Side-chain swaps in a minibinder against a FabA-like protein

The target is a FabA-like domain-containing protein from Rhodovibrio.

Target sequence: MSEPALTTQLRVDPDDPCLTGHFPDRPVVPAAAILDRLAAWLETATAVEVTGVDRARIKLALLPQVTWQVHAGPHDQGRIKVTCTQDDRTALNATFTVAARDQR

Starting minibinder: SEREARRERLFQLFLAHFNRERPYFEARGVNASEEELREAFNRAQDIAEGRASISLEELREIARGDGPPAQIMSRAMGSDEVLEELFQ

Predicted structure:
């Protein structure tokens, strides 16, 4: 509790363009779209530029209207670890590579 | 190994999916040999299992679904359980 938690929620509307053709009659958010949205969130919420993903483990499919809770760990030597959960289940673990931006 | 056998089974499911959806893929410019499909599938699986990294530029290309490699990889990126559900 000594440091503020970096958290957000991730949910995709059924009409989102990322679902087009993915898959007919079974819409599922593509894993790359999930990671891209997490990267964008990190850049908005912190003073970093995301350069890539070093490690990712995707454990659940994200369906439209399902909410994942997102938790980012600290910036540690050019990396930030992110965990997503669906209810009590781990849905995703990913390590983003980052570069520092100008201090604010 | 059991892990290699599971990946091969998943690739065969993916290949069947691709062939059933060939008109959709061809409309988006995806016309890939089985070997090209296997290479892209294996890379996507390595990324999803944490054994390979990916730059933000490539990630965004895959997320947009533009072009043949992106369309292939966007379908193949996931855990074994997720992919078994998707390719049924």
């Amino acid at each position: 509790m000594s440091e503020p938690a970096l958290t957000t929620q991730l949910r995709v509307d059924p009409d989102d363009p990322c679902l087009t053709g993915h898959f007919p009659d079974r819409p599922v958010v593509p894993a790359a779209a999930i990671l891209d949205r997490l990267a964008a969130w990190l850049e908005t919420a912190t003073a970093v530029e995301v350069t890539g993903v070093d490690r990712a483990r995707i454990k659940l499919a994200l369906l439209p209207q399902v909410t994942w809770q997102v938790h980012a760990g600290p910036h540690d030597q050019g990396r930030i670890k992110v965990t997503c959960t669906q209810d009590d289940r781990t849905a995703l673990n990913a390590t983003f590579t980052v570069a520092a931006r100008d201090q604010r | 190994s059991e892990r290699e056998a599971r990946r091969e089974r998943l690739f065969q499911l993916f290949l069947a999916h691709f062939n059933r959806e060939r008109p959709y893929f061809e409309a988006r410019g995806v016309n890939a040999s089985e070997e090209e499909l296997r290479e892209a599938f294996n890379r996507a699986q390595d990324i999803a299992e944490g054994r390979a990294s990916i730059s933000l530029e490539e990630l965004r290309e895959i997320a947009r679904g533009d072009g043949p490699p992106a369309q292939i990889m966007s379908r193949a990126m996931g855990s074994d359980e997720v992919l078994e559900e998707l390719f049924q």

None of these binders has been made or assayed; all structures and binding effects are predictions.

1. What does E21->L/I62->M do for the starting binder? Prediction: Computed binding is about unchanged, so the starting design remains the baseline. In the binder's first helix, E21 only grazes target P24, whereas leucine rests against it. In helix 3, methionine meets target A32 just as isoleucine does. The added nonpolar contact brings no evident net benefit.

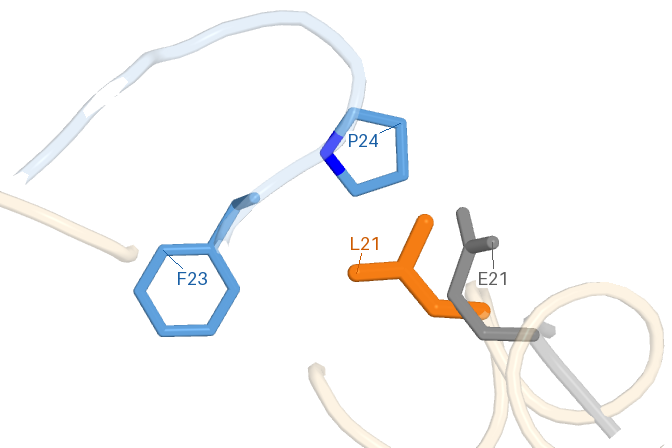
E21->L beside target F23 and P24, with the old side chain gray, the new one orange and target residues blue. Each close-up shows one of several predicted models, with close polar atoms joined by dashes; only those that persist from model to model count as bonds in the text.

2. Does it matter where a side chain branches, as with L86->I in helix 5? Prediction: Predicted affinity is higher, and this variant becomes the baseline. Both isomers lie against target F23 and V28. Isoleucine may fit that hydrophobic patch more comfortably, but the contacts themselves do not explain the gain.

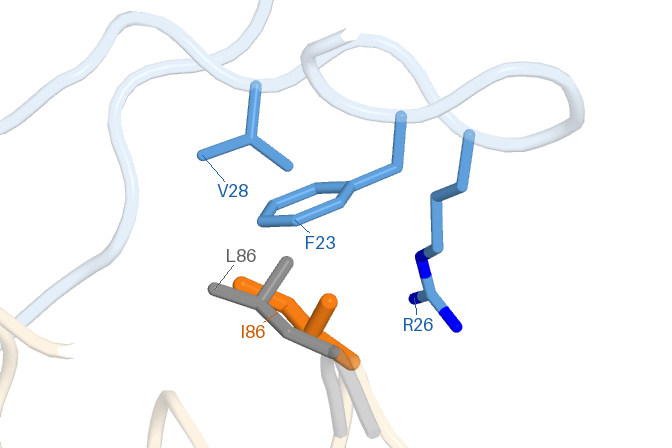
L86->I with target F23, R26 and V28.

3. How does the binder take to two ring-bearing residues, L59->H/I86->W? Prediction: The pair is computed to be highly unfavorable. In the baseline, L59 of helix 3 sits against target A32, L35 and D36, and I86 against target F23 and V28. The variant cannot be placed reliably on the target. Histidine's polarity or tryptophan's bulk could be responsible.

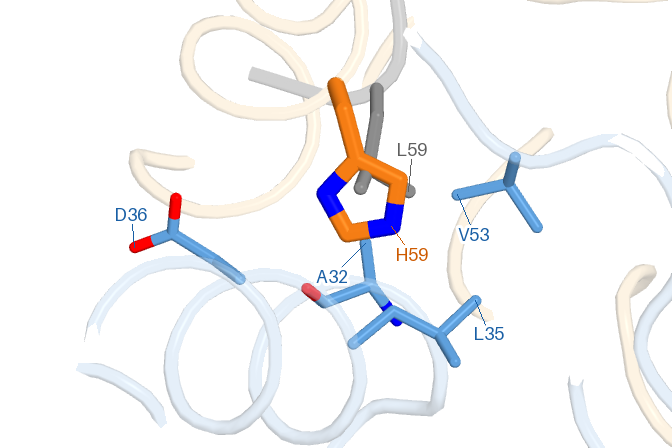
L59->H at target A32, L35, D36 and V53.

4. What follows from M77->Y alone, in helix 4? Prediction: Computed binding goes down. Methionine touches target A31 and A32, while tyrosine keeps only the first, and the backbone hydrogen bond from binder G50 to target A56 disappears. A flexible side chain probably follows this surface better than a rigid ring.

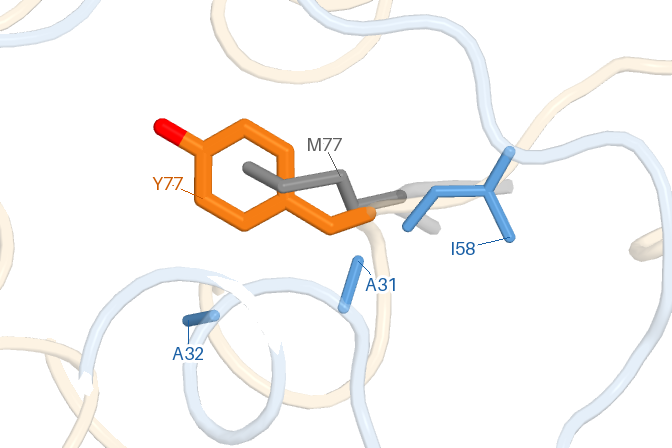
M77->Y near target A31, A32 and I58.

5. Suppose the swaps are S53->V/R60->Y: what then? Prediction: This variant is expected to be a much weaker binder. The baseline's loop residue S53 contacts target D54, and its R60, in helix 3, forms a salt bridge with target D36. Tyrosine cannot supply that charge, a plausible cost, but with two swaps and no dependable model of the complex the cause stays open.

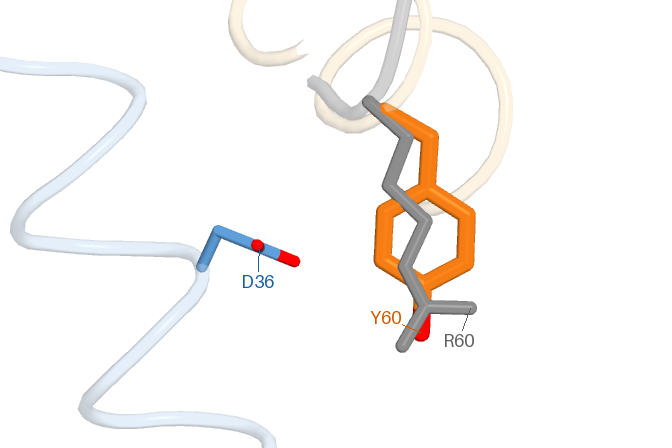
R60->Y opposite target D36.

6. Where does L56->D/S79->M take the design? Prediction: Predicted affinity is far lower. Binder position 56, in helix 3, retains its contacts with target V50 and T51, but now puts a negative charge near target E43, which likely repels it. In the binder's loop, M79 touches target F23 and gives up serine's hydrogen bond to the backbone of target I58. A new salt bridge between binder D80 and target R57 does not rescue the variant.

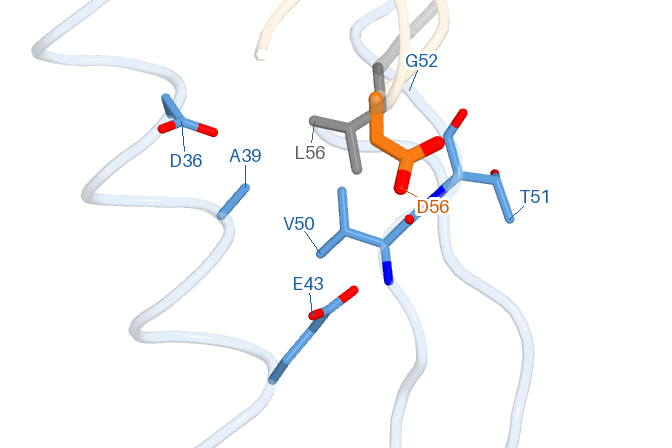
L56->D among target residues including E43, V50 and T51.

7. What is the effect of enlarging a helix 2 residue with A48->Y? Prediction: The variant is inferior by the score. Alanine only skims target A56, R57 and I58, whereas tyrosine leans on that arginine. Binder S79 gains a backbone hydrogen bond with target I58, while binder G50 loses its bond with target A56. The ring may shift how the binder lies along this strand.

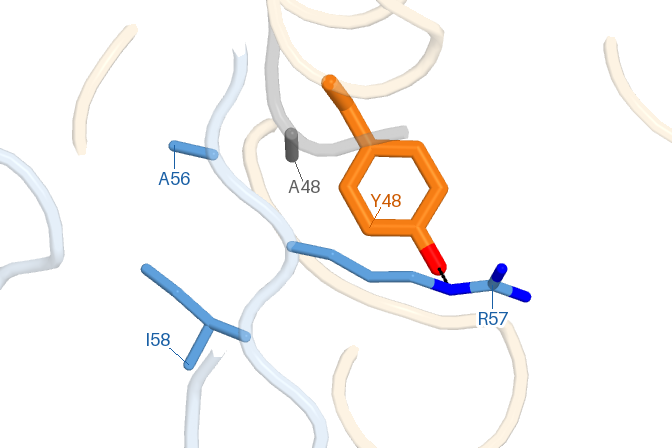
A48->Y alongside target A56, R57 and I58.

8. What happens when two polar residues turn nonpolar, with R75->F/S79->P? Prediction: Computed binding goes up, and both swaps enter the baseline. In helix 4, F75 keeps arginine's contact with target F23 but drops those with target G21 and H22. Proline trades serine's hydrogen bond for packing against target I58, L60 and A61. Backbone bonding to target A56 moves from binder G50 to I47 and A48. Covering hydrophobic surface and stiffening the loop could both help, though neither swap is tested alone.

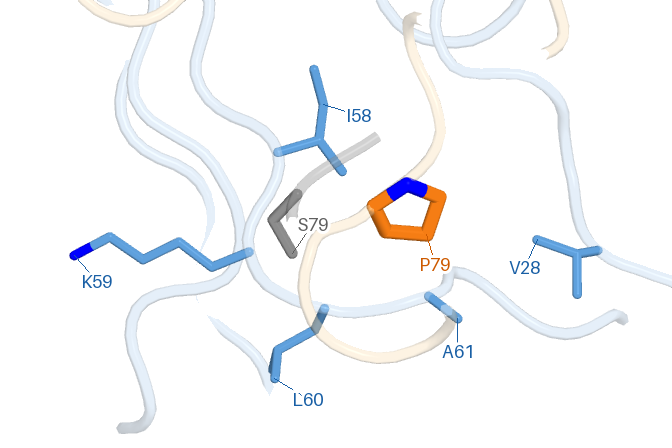
S79->P with target V28, I58, K59, L60 and A61.

9. How does L56->F/A63->M/E85->Q compare with this baseline? Prediction: The combination is computed to be unfavorable. Binder F56 preserves the backbone bond to target T51 but exchanges target V50 for A39. In helix 3, M63 extends beyond target A32 to A33, and in helix 5, Q85 forfeits glutamate's salt bridge with target R26. Either the extra bulk or the missing charge might account for the decline.

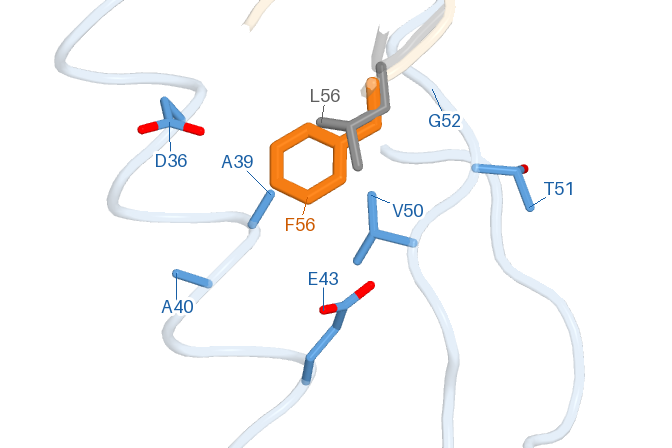
L56->F among target residues including A39, V50 and T51.

10. What do three aromatic swaps, H17->Y/A63->F/E81->W, produce? Prediction: A weaker binder is expected. In helix 1, Y17 stays on target F23 and adds a hydrogen bond to target G21, while F63 reaches target C18 and A33 as well as A32. In helix 5, W81 spreads over a hydrophobic patch including target F23, V28 and I58, but loses hydrogen bonds to the backbone of target K59 and A61. Binder I47 and A48 also lose their bonds to target A56. Those losses may outweigh the broader packing.

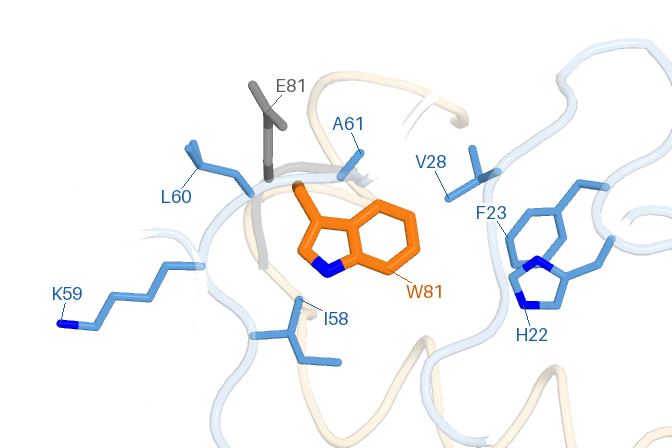
E81->W with target residues including F23, V28, I58, K59 and A61.

11. Do the conservative swaps Y24->F/E49->D/L59->I shift the balance? Prediction: The variant is about level by the score, and the baseline stands. In helix 1, F24 loses tyrosine's hydrogen bond to target G21 but touches target G21 and P24. In helix 2, D49 forms a salt bridge with target R57, and binder I59 adds contacts with target D36 and V53. Binder A48 loses its backbone bond to target A56, so gains and losses may cancel.

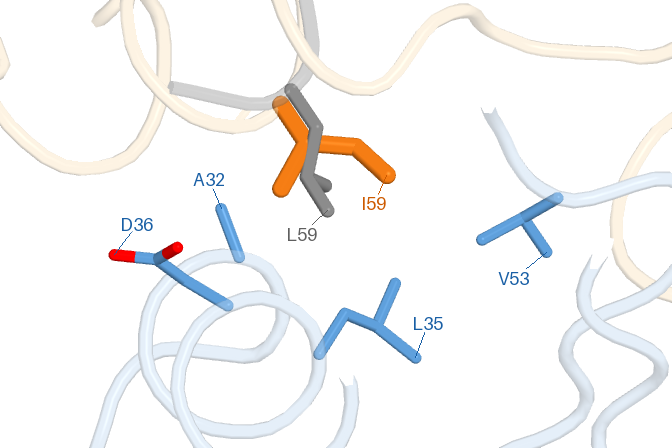
L59->I against target A32, L35, D36 and V53.

12. What comes of S53->P/I62->V/I86->Y? Prediction: This variant is superior by the score, and all three swaps carry forward. Binder P53 has less contact with target D54 than serine does, and V62 stays on target A32. Binder I86 has no lasting contact in the preceding baseline, whereas Y86 lies against target R26 and hydrogen-bonds to it through the binder backbone. Binder Q71 also engages target G21 and F23, and binder M73 meets target A32. The gain could reflect these contacts or a more rigid loop.

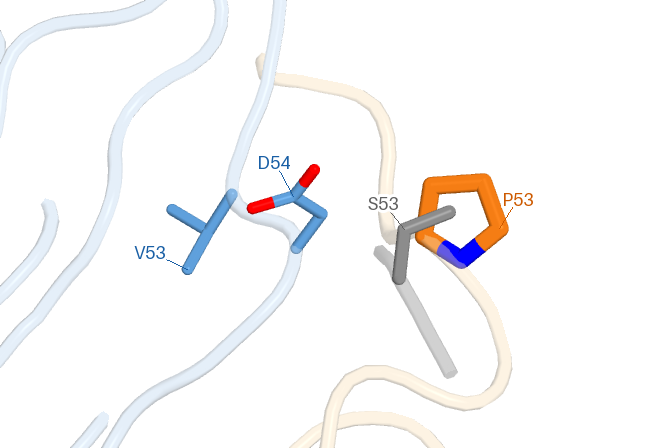
S53->P next to target V53 and D54.

13. What if arginine returns, as part of Y24->F/F75->R? Prediction: Predicted affinity is essentially the same, and neither swap is kept. Binder F24 touches target G21, where tyrosine now has no stable contact. R75 recovers its contact with target H22 and its hydrogen bond to target G21, while binder Q71 loses its own bond there. This target loop seems to accommodate either arrangement.

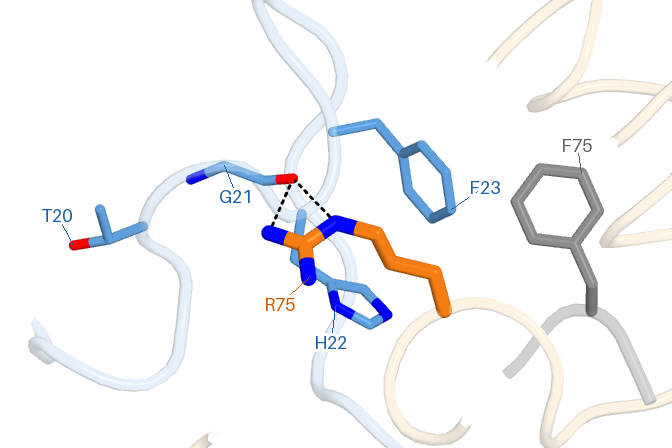
F75->R near target T20, G21, H22 and F23, with the old binder overlaid on the new pose.

14. How does A63->M/D80->Q/E81->D fare? Prediction: Computed binding goes down. Binder M63 reaches past target A32 to A33 and D36. In helix 5, Q80 gives up aspartate's salt bridge with target R57, and position 81 has no persistent contact either way. Losing the charge pair is one plausible cause, and crowding at position 63 is another.

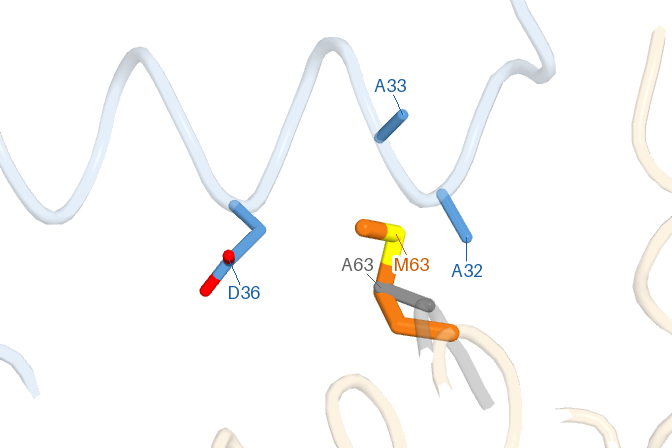
A63->M facing target A32, A33 and D36.

15. What should we expect from Y24->F/S74->K? Prediction: The variant is far inferior by the score. In helix 4, S74 hydrogen-bonds to target H22 and the backbone of target A31; lysine makes neither bond and rests on target P30. Binder F24 touches target G21 and P24. Since Y24->F appears in two neutral variants, suspicion falls on replacing the small hydroxyl side chain with a long, charged one, though that swap is not isolated.

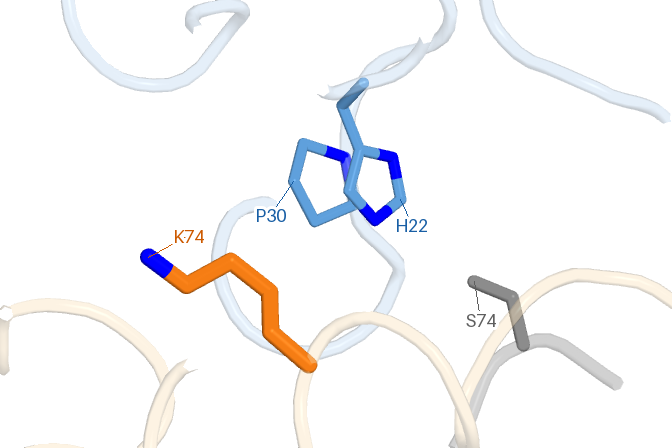
S74->K by target H22 and P30, with the old binder superimposed on the new pose.

16. Which way does R6->F/L56->A/L59->M move binding? Prediction: Computed binding goes down sharply. In helix 1, F6 removes a positive charge near target R57, which in principle should help. However, binder A56 no longer reaches target V50, despite keeping the backbone bond to target T51, and binder M59 exchanges target A32 for D36. Poorer hydrophobic packing along helix 3 is a reasonable inference.

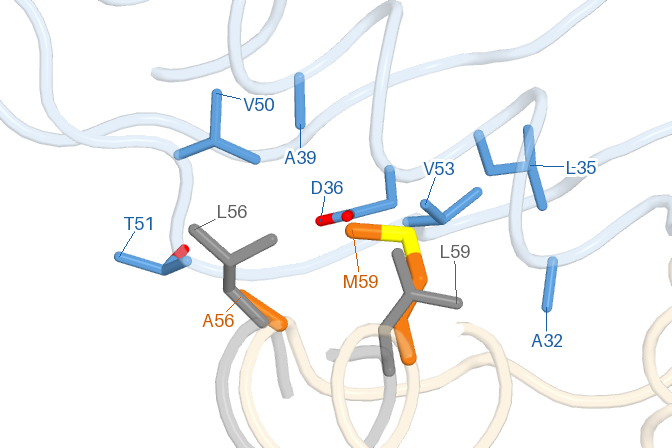
L56->A/L59->M with target residues including A32, L35, D36, V50 and T51.

17. What is the result of E49->R/A63->V/F75->Y? Prediction: These swaps are computed to be unfavorable together. Binder Y75 adds hydrogen bonds to target H22 and the backbone of target V28, and binder V63 adds contact with target D36. Binder R49 loses glutamate's backbone hydrogen bond to target R55 and only brushes target A56 and R57. Positive charge may suit this arginine-bearing strand poorly, or valine may crowd helix 3.

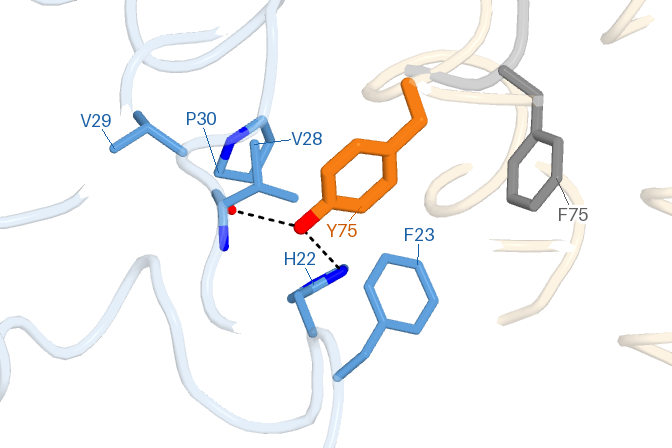
F75->Y amid target H22, F23, V28, V29 and P30, with the old binder overlaid on the new pose.

18. What do two helix 1 swaps, E21->A/Y24->F, amount to? Prediction: Predicted affinity is much lower. Binder position 21 holds no consistent contact before or after, and F24 gains contact with target G21 and P24. Binder A48 and Q71 lose their hydrogen bonds to the target, but they also do so in neutral variant 13. The contacts do not explain so large a drop.

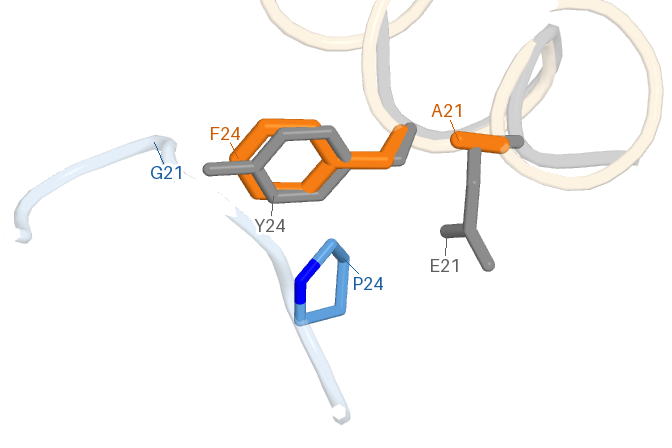
E21->A/Y24->F near target G21 and P24, with the old binder superimposed on the new pose.

19. How does the pairing E21->A/F75->R behave? Prediction: It is expected to be a weaker binder. R75 again bonds to the backbone of target G21 and touches target H22, but here leaves target F23. Binder A21 makes no lasting contact. Both variants carrying it decline, while the one with leucine there is neutral, so an indirect cost of alanine is possible but unproven.

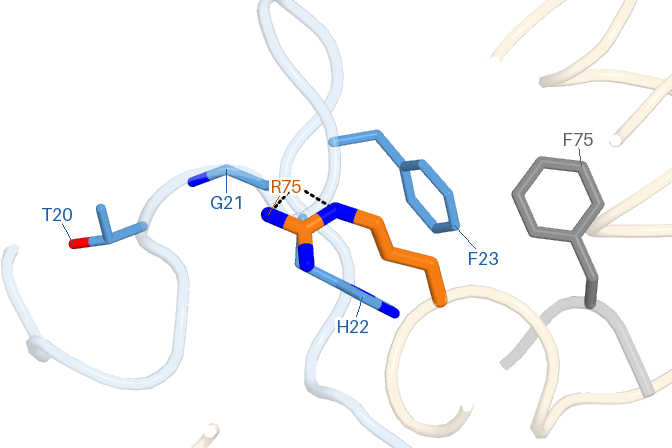
F75->R beside target T20, G21, H22 and F23, with the old binder overlaid on the new pose.

The best design overall is variant 12, whose predicted affinity is far higher than that of the start. It carries S53->P/I62->V/R75->F/S79->P/L86->Y.

Final sequence: SEREARRERLFQLFLAHFNRERPYFEARGVNASEEELREAFNRAQDIAEGRAPISLEELREVARGDGPPAQIMSFAMGPDEVLEEYFQ

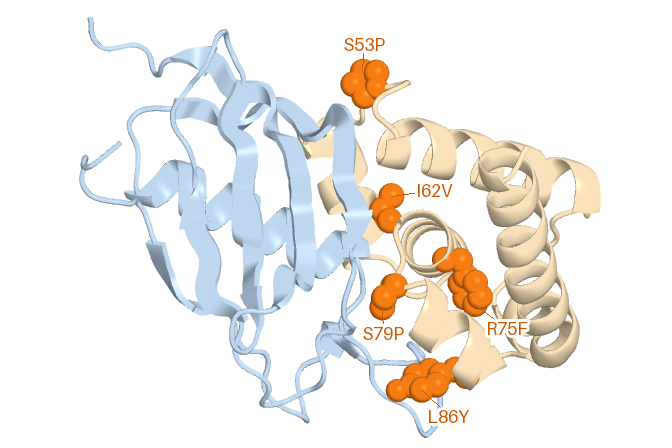
The final complex, with the target pale blue, the binder pale orange and side chains that differ from the start as orange spheres.

What, then, does this target want? The predictions favor backbone pairing with its strands, supported by nonpolar side chains of moderate size. Binder A48, I54, L56 and M77 bond to the backbone of target A56, V53, T51 and I58, respectively. Leucine at binder position 56 also covers target V50, while binder L59, V62, A63 and M73 gather around target A32. Methionine is preferred to tyrosine at binder position 77, as is alanine at 48. Every variant that enlarges binder A63 fares worse, although each carries other swaps.

Around the target's loops, the favored design places H17, Q71, F75 and F87 against target F23, a small hydrogen-bonding S74 beside target H22 and A31, P79 over target I58 through A61, and Y86 on target R26. Arginine can also serve at binder position 75 in some combinations. Opposite charges complete the interface, with binder R60 meeting target D36 and E43, and binder D80 meeting target R57.

Mostly on the evidence of combined swaps, the predictions argue against removing those salt bridges, charging or resizing binder L56, putting histidine at 59 or lysine at 74, and trimming binder E21 to alanine. They also discourage adding bulk simply to touch more of the target, which repeatedly accompanies lower computed binding.